# Tuning a minibinder against a bacterial (R)-specific enoyl-CoA hydratase

The starting design is a 63-residue minibinder whose two helices lie against a bacterial (R)-specific enoyl-CoA hydratase.

Target sequence: MPLDLDALSNWDFEEIEQTLTERDTILYALGLGFGEDPTDRKELAFVYEDGLRAVPSMAVTMGYPGFWLRNPKTGVNWQKVLHGEQWLDIYKPLPVKGNIIGRSRIDFISDKGEGKGAVIYQSREIIDAETGDKLARVAMSAFCRGDGGFGGENRPGPAPTALPDRAPDHVCDIETLPRQALVYRLSGDMNPLHADPDVARSVGFDRPILHGLATYGLAARAILKSLLDYDAARLVGLDVRFSAPVYPGETVRFEIWEEGGEARFRASIPARDVVVLNNGAARFA

Starting binder: GHTPEQRALLKKFRDVEKEYFDAYEEMEENGGEANEELYEKYVDLYDQLIDAEYKVFAEIYMQ

Folding the sequences together gives this model.
Amino acid sequence: MPLDLDALSNWDFEEIEQTLTERDTILYALGLGFGEDPTDRKELAFVYEDGLRAVPSMAVTMGYPGFWLRNPKTGVNWQKVLHGEQWLDIYKPLPVKGNIIGRSRIDFISDKGEGKGAVIYQSREIIDAETGDKLARVAMSAFCRGDGGFGGENRPGPAPTALPDRAPDHVCDIETLPRQALVYRLSGDMNPLHADPDVARSVGFDRPILHGLATYGLAARAILKSLLDYDAARLVGLDVRFSAPVYPGETVRFEIWEEGGEARFRASIPARDVVVLNNGAARFA
Amino acid sequence: GHTPEQRALLKKFRDVEKEYFDAYEEMEENGGEANEELYEKYVDLYDQLIDAEYKVFAEIYMQ
């Protein structure tokens, strides 16, 4: 069934109500490897309830509507969908617990043409259910490579961030555990691609791959460590383009440039000479 | 290592990425989206970038 533009244009996302607990907050940070050095009190603040802080990238897990593109009413060939880009804006510090509302929408759909695919741009507002405050906006693009030619507009998305043509100001290597995806998946993304070796092989990977959003969270960890002295409140924006998977157990190298009170970054796997996050941008309060 | 074919795909991606950013900057300096000629060039390069990115992913990592 082809992509159904009318269905997508009228898509009724239910609001998602979530009771966030400190356990959820700690589990998310553990899934990113926070607290690997048990004597590092600055990382311990994200995995120990006494003085607990939320990792800012946790917003991407909040109020999550699930993999709604899998719904056959979309007409999308969900098996050919790739997560392309991730954007985050934080307007107020994330709570470590409380009632959260996620309110999702489709921002626009770009038709690249017959045989060229489509791109769906979607966003989610993260709202404190107690105060009504907007805490964050989480946005992503889905490249629907099996869909296109439905007669829609071909519209480019937001321009990616160019990286400086100079040596990085910081290099931060983050090791991942072979079991990292098995921990990270407990924060909501239960896609078997990240757990079942038969599923991973069926789509062309030698073994389960790490979630793109886990690698994204490692970017937050690298920025907090390298530039912000783990002051979580200062990280208020985080944007990337996903360019290749990470296999759990690999070391991820973050190259970081300081630019005008912001940062640019790129993530790679030195052992495979591959870029896994490109066009990274981090914004500071 | 990469094979010669994989290196060619990576080079194509880097070349398109540079052309894309050059076109974006030129468009922004000369009227933005209102400059139809530069906007059309930018849109074409954006699509080439998406295609080149996907080919790197598909040919190197999806086997």
């Amino acid at each position: 069934m082809p992509l159904d533009l009318d269905a997508l244009s009228n898509w009724d996302f239910e609001e998602i109500e979530q009771t966030l607990t400190e356990r959820d907050t700690i589990l998310y940070a553990l899934g990113l490897g926070f607290g690997e050095d048990p004597t590092d009190r600055k990382e311990l603040a994200f995995v120990y309830e006494d003085g607990l802080r939320a990792v800012p990238s946790m917003a991407v897990t909040m109020g999550y509507p699930g993999f709604w593109l899998r719904n056959p009413k979309t007409g999308v060939n969900w098996q050919k969908v790739l997560h392309g880009e991730q954007w985050l804006d934080i307007y107020k510090p994330l709570p470590v617990k409380g009632n959260i509302i996620g309110r999702s929408r489709i921002d626009f759909i770009s038709d690249k043409g017959e045989g060229k695919g489509a791109v769906i741009y979607q966003s989610r507002e993260i709202i404190d259910a107690e105060t009504g405050d907007k805490l964050a906006r989480v946005a992503m693009s889905a490249f629907c490579r099996g869909d296109g030619g439905f007669g829609g507009e071909n519209r480019p998305g937001p321009a990616p961030t160019a990286l400086p043509d100079r040596a990085p100001d910081h290099v931060c290597d983050i090791e991942t555990l072979p079991r990292q995806a098995l921990v990270y998946r407990l924060s909501g993304d239960m896609n078997p691609l990240h757990a079942d070796p038969d599923v991973a092989r069926s789509v062309g990977f030698d073994r389960p791959i790490l979630h793109g959003l886990a690698t994204y969270g490692l970017a937050a960890r690298a920025i907090l460590k390298s530039l912000l002295d783990y002051d979580a409140a200062r990280l208020v924006g985080l944007d990337v383009r996903f360019s290749a998977p990470v296999y759990p157990g690999e070391t991820v190298r973050f190259e970081i440039w300081e630019e005008g009170g912001e940062a640019r970054f790129r993530a790679s796997i030195p052992a495979r000479d591959v870029v896994v996050l490109n066009n990274g941008a981090a914004r500071f309060a | 290592g990469h094979t010669p074919e994989q290196r060619a795909l990576l080079k194509k991606f880097r070349d398109v990425e540079k052309e894309y950013f050059d076109a974006y900057e030129e468009m922004e300096e000369n009227g933005g989206e209102a400059n139809e000629e530069l906007y059309e060039k930018y849109v074409d390069l954006y699509d080439q970038l998406i295609d080149a990115e996907y080919k790197v992913f598909a040919e190197i990592y999806m086997q």

The binder's second helix supplies most of the interface, running from the target's Pro156 past Lys112, Phe143 and Arg241 to Pro245 and Phe205. The first helix rests its aromatic side chains on the target loop from Ala159 to Ala162.

All structures and binding outcomes here come from computational prediction, not measurement. Each candidate is built on, and compared with, the working design, meaning the best so far.

## D47E

The binder's Asp47 forms a salt bridge with the target's Lys112 and a hydrogen bond with its Asn154. D47E keeps the charge and adds a methylene.

The swap is predicted to be damaging, so Asp47 stays. The complex cannot be modelled reliably, but the shorter acid may be better sized to reach both partners.

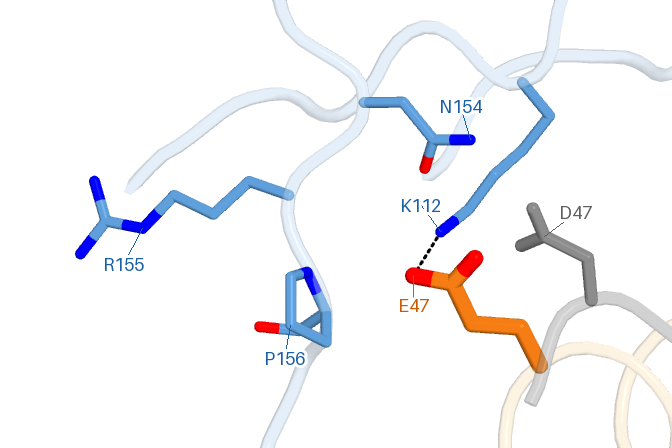
D47E near the target's Lys112 and Asn154, with the old side chain in gray, the new one in orange and target residues in blue. Here and below, any dashes link polar atoms that lie close in one sampled model; only those that persist from model to model count as bonds in the text.

## M62L

Near the binder's C-terminus, Met62 lies against the target's Phe205. M62L substitutes a branched hydrophobic side chain.

Leucine is predicted to be tolerated, with no real gain, and Met62 is kept. Similar hydrophobicity may account for this, although the candidate's placement on the target is uncertain.

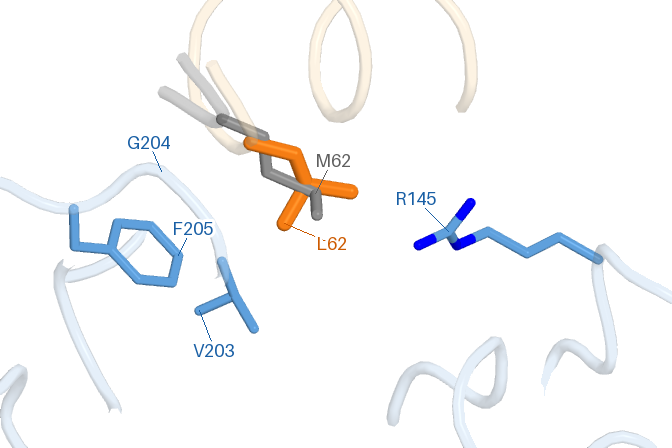
M62L beside the target's Gly204 and Phe205.

## E53L

Glu53, on the binder's second helix, pairs with the target's Arg241. E53L replaces the acid with an uncharged side chain.

The prediction is that this is damaging, and Glu53 remains. No dependable binding geometry emerges, but leucine cannot form a salt bridge, which is the likely cost.

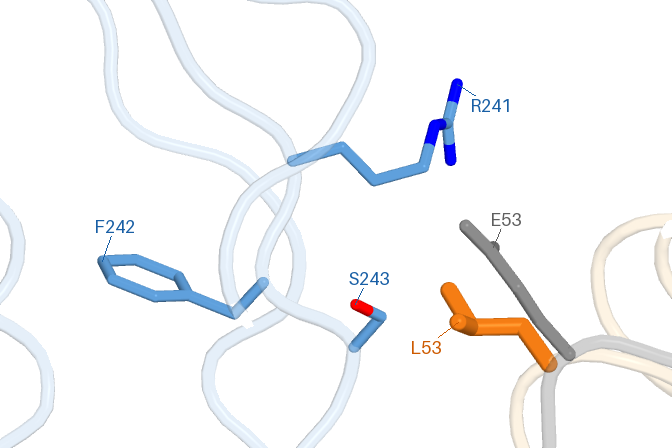
E53L next to the target's Arg241.

## D51E

Asp51, also on the second helix, has no lasting contact with the target. D51E extends its reach by one carbon.

This swap is predicted to be advantageous and enters the working design. Glu51 forms a salt bridge with the target's Lys116, probably because the longer side chain spans a gap that aspartate cannot. Elsewhere, the binder's Gln63 meets the target's Gly204, while its Tyr54 loses contact with the target's Leu82.

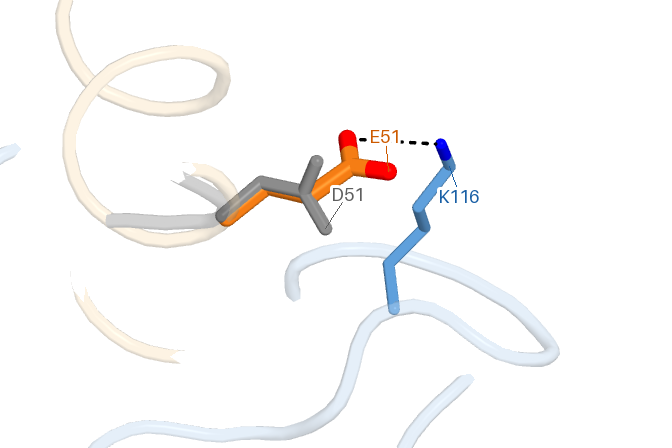
D51E and the target's Lys116.

## Y46R

The binder's Tyr46 sits against the target's Pro156 and Gly157, hydrogen bonding to the Gly157 backbone and to Tyr121. Y46R introduces a long, positive side chain.

Arginine is predicted to be severely damaging and is discarded. The model finds no convincing arrangement for the complex. Repulsion from the target's nearby Lys112 is a plausible cause.

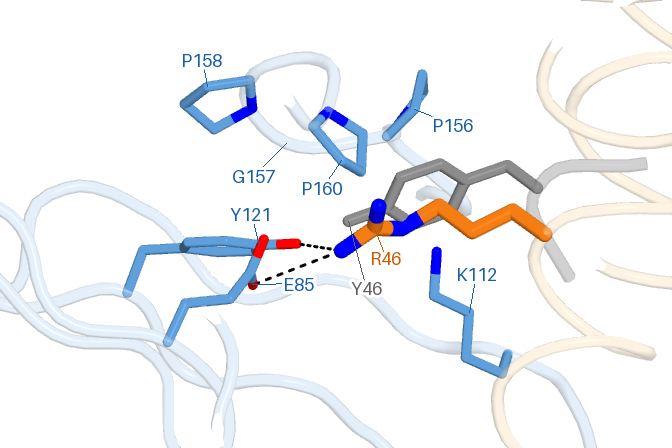
Y46R among the target's Lys112, Tyr121, Pro156 and Gly157.

## L49F

Leu49, on the binder's second helix, only grazes the target's Arg241. L49F puts a larger, aromatic group there.

The result is predicted to be damaging, leaving Leu49 in place. Phe49 does pack against the target's Pro160 and Arg241, and the binder's His2 picks up a hydrogen bond to the backbone of the target's Asp273. However, the binder's Gln63 comes away from the target's Gly204. The extra bulk may shift the helix, though the contacts do not settle the cause.

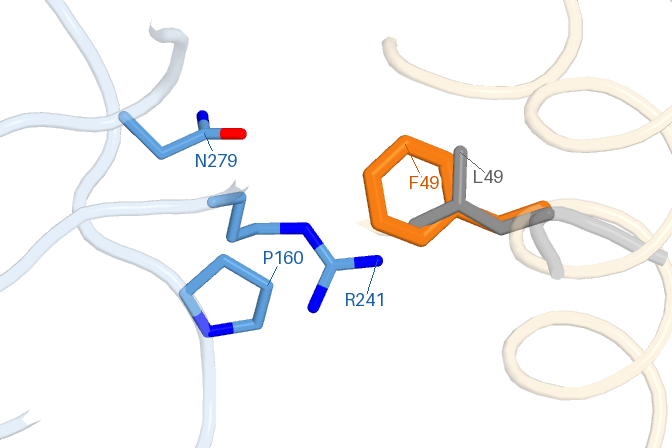
L49F near the target's Pro160 and Arg241.

## E53K

E53K reverses the charge of the binder's Glu53, the salt-bridge partner of the target's Arg241.

The reversal is predicted to be highly damaging, and glutamate is again retained. Neither replacement yields a trustworthy structure, but their order makes chemical sense: leucine would only forfeit the attraction to Arg241, whereas lysine would add repulsion.

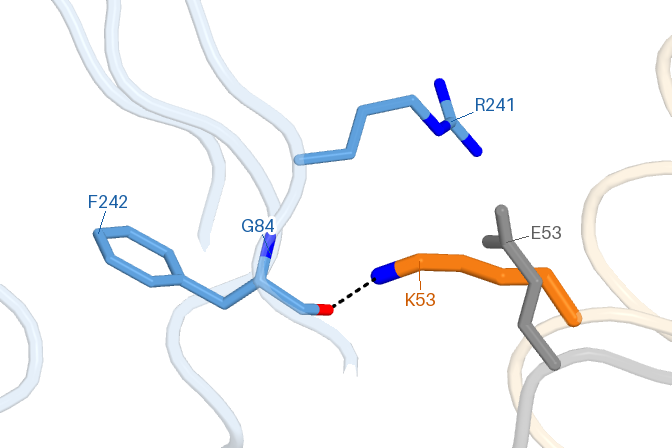
E53K facing the target's Arg241.

## Y46D

Y46D trades the binder's Tyr46, with its packing on the target's Pro156 and Gly157 and its hydrogen bonds to Gly157 and Tyr121, for a short acid.

Aspartate is predicted to be strongly advantageous and is carried forward. Asp46 gives up those hydrogen bonds but still touches Pro156, and it forms a salt bridge with the target's Lys112. The binder's Ile50 now packs on Lys112 too, and its His2 hydrogen bonds to the target's Asp273, although its Phe57 and Tyr61 lose some packing around the target's Pro245. Taken with the arginine result, this suggests that charge matters more than a ring at position 46.

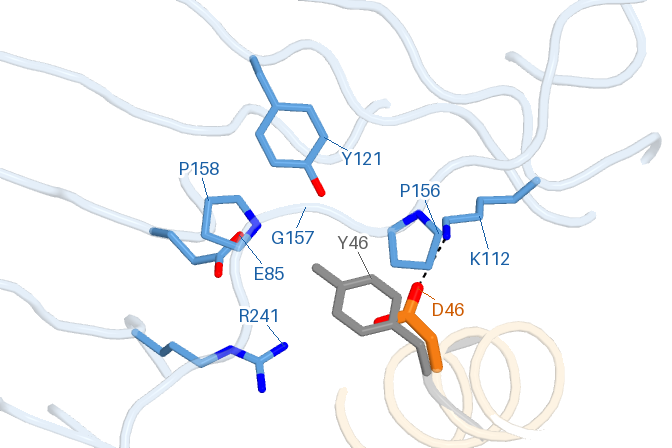
Y46D with the target's Lys112, Tyr121 and Pro156.

## H2R

In the binder's N-terminal loop, His2 touches the target's Asp273 and hydrogen bonds to both its side chain and its backbone. H2R supplies a longer, dependably positive residue.

The model predicts an advantageous change, so the working design takes Arg2. It preserves the packing and the backbone hydrogen bond and makes a salt bridge with Asp273. A full charge probably suits this carboxylate better than a mostly neutral histidine does.

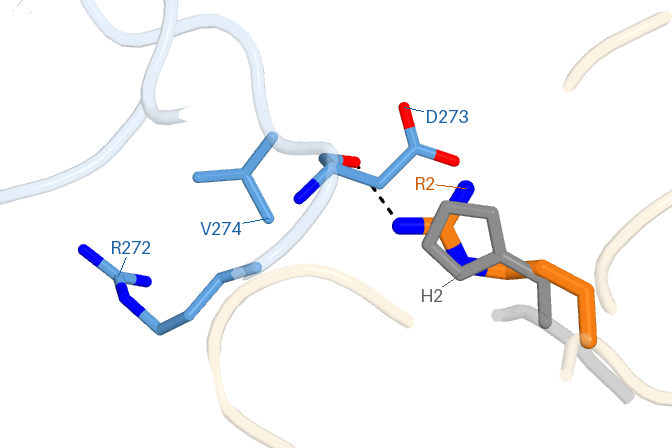
H2R beside the target's Asp273.

## R2N, F21L and F57W

These swaps fall in separate parts of the binder. Arg2 pairs with the target's Asp273, Phe21 covers its Pro160, Thr161 and Ala162, and Phe57 rests on its Leu82 and Ala244.

Together they are predicted to be very damaging, and none is kept. With no credible model of the complex, the lost charge, the lost ring at position 21 and possible crowding by tryptophan all remain suspects.

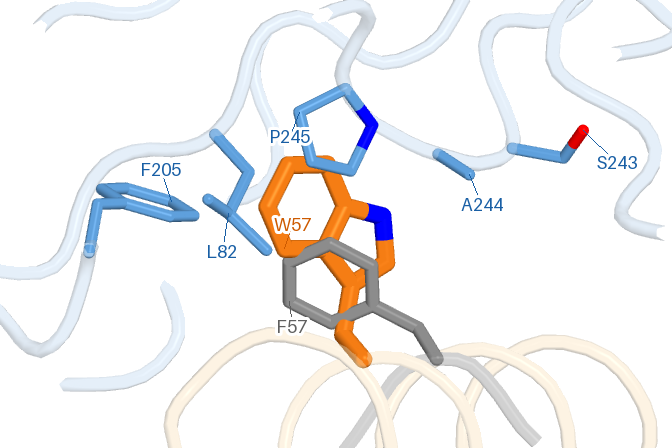
F57W among the target's Leu82, Ala244 and Pro245.

## Y39M, V43D and F57S

The binder's Tyr39 and Val43 both lean on the target's Pro156, and Val43 also touches its Asn154. Further along the helix, Phe57 covers the target's Leu82 and Ala244.

A heavily damaging effect is predicted, and the working design is unchanged. How this candidate would sit is unclear. Aspartate and serine would both remove nonpolar packing, but no single swap can be blamed.

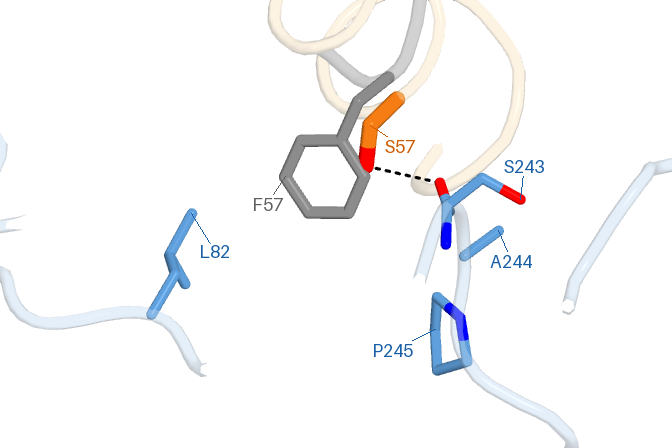
F57S near the target's Leu82 and Ala244.

## F57R

F57R changes only the binder's Phe57, the ring lying on the target's Leu82 and Ala244.

On its own, this swap is predicted to be damaging, so Phe57 stays. Arg57 packs against the target's Leu82 and Ser243 and hydrogen bonds to its Phe242 backbone, but loses Ala244. The new bond apparently does not make up for placing a charge on a largely nonpolar patch.

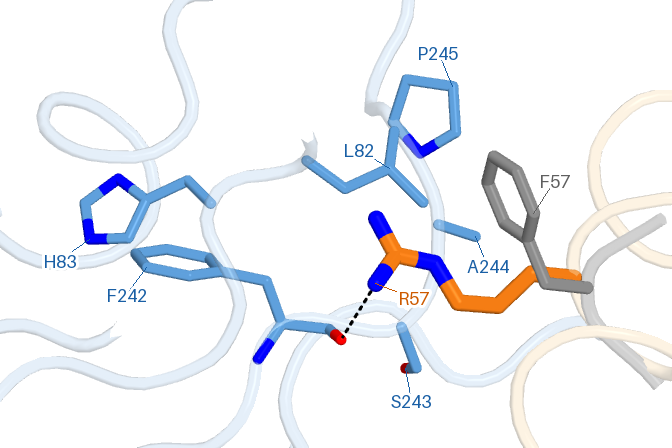
F57R with the target's Leu82, Phe242, Ser243 and Ala244.

## D22A, I50L and I60V

The binder's Ile50 packs against the target's Lys112 and Phe143. Asp22 on the first helix and Ile60 on the second make no consistent contact with the target.

The combination is predicted to be advantageous, and all three swaps are adopted. Leu50 keeps the same partners, Ala22 and Val60 stay off the interface, and the binder's Tyr61 loses a contact with the target's Ser243. These contacts do not explain the gain. Alanine and leucine favor helices more than the residues they replace, which may help, but no swap can be credited individually.

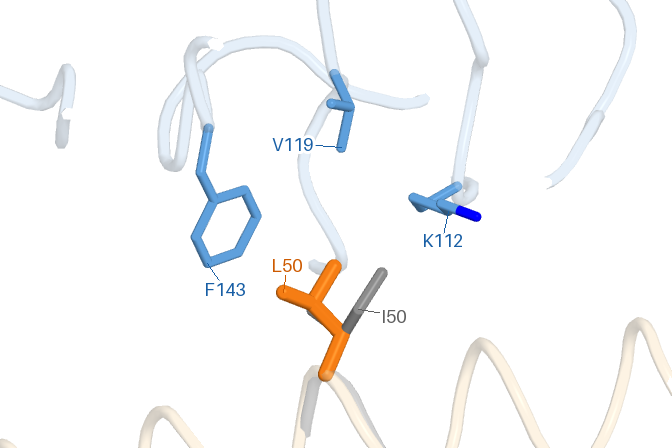
I50L against the target's Lys112, Val119 and Phe143.

## E17A, Y54V and M62H

The binder's Glu17 now just brushes the target's Asn278 and Asn279. Its Tyr54 packs on the target's Leu82, Phe143 and Arg145, also hydrogen bonding to Arg145, and its Met62 lies on the target's Phe205 and Pro245.

This set is predicted to be damaging and is dropped. Ala17 makes no stable contact, and Val54 retains only Phe143. His62 touches the target's Gly204 and Phe205 and hydrogen bonds to the Gly204 backbone, but leaves Pro245. Losing the tyrosine's broad coverage is a plausible cause, though the swaps were not tested separately.

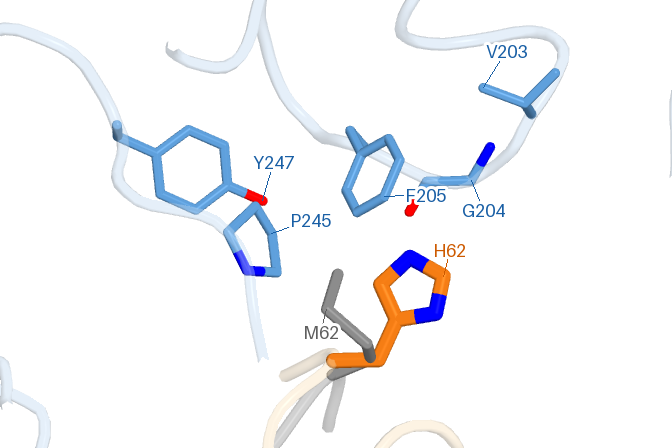
M62H near the target's Gly204, Phe205 and Pro245.

## The resulting design

The best design carries H2R, D22A, Y46D, I50L, D51E and I60V. It is predicted to bind far better than the starting design, and its interface is modelled with confidence.

Final binder: GRTPEQRALLKKFRDVEKEYFAAYEEMEENGGEANEELYEKYVDLDDQLLEAEYKVFAEVYMQ

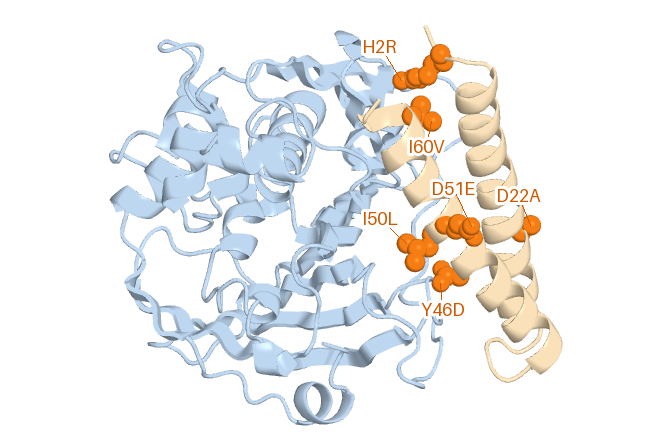
The final complex, with the target in pale blue, the binder in pale orange and the side chains that differ from the start as orange spheres.

## What this target wants from a binder

The predictions favor acids along the second helix, each sized to its partner. The binder's Asp46 and Asp47 meet the target's Lys112, Glu51 reaches its Lys116, and Glu53 pairs with its Arg241. At the N-terminus the polarity flips, and Arg2 suits the target's Asp273.

Hydrophobic and aromatic side chains carry the rest of the modelled interface, though most were not varied alone. The binder's Leu50, Tyr54 and Phe57 cover the target's Phe143, Leu82 and Ala244, with Tyr61 and Met62 extending the patch to its Val274 and Phe205. The binder's Tyr39, Tyr42 and Val43 surround the target's Pro156, while Tyr20, Phe21 and Tyr24 line the same loop further on.

The predictions argue against positive charge at binder positions 46, 53 and 57, removing the acid at 53, lengthening the acid at 47, and enlarging Leu49 to phenylalanine.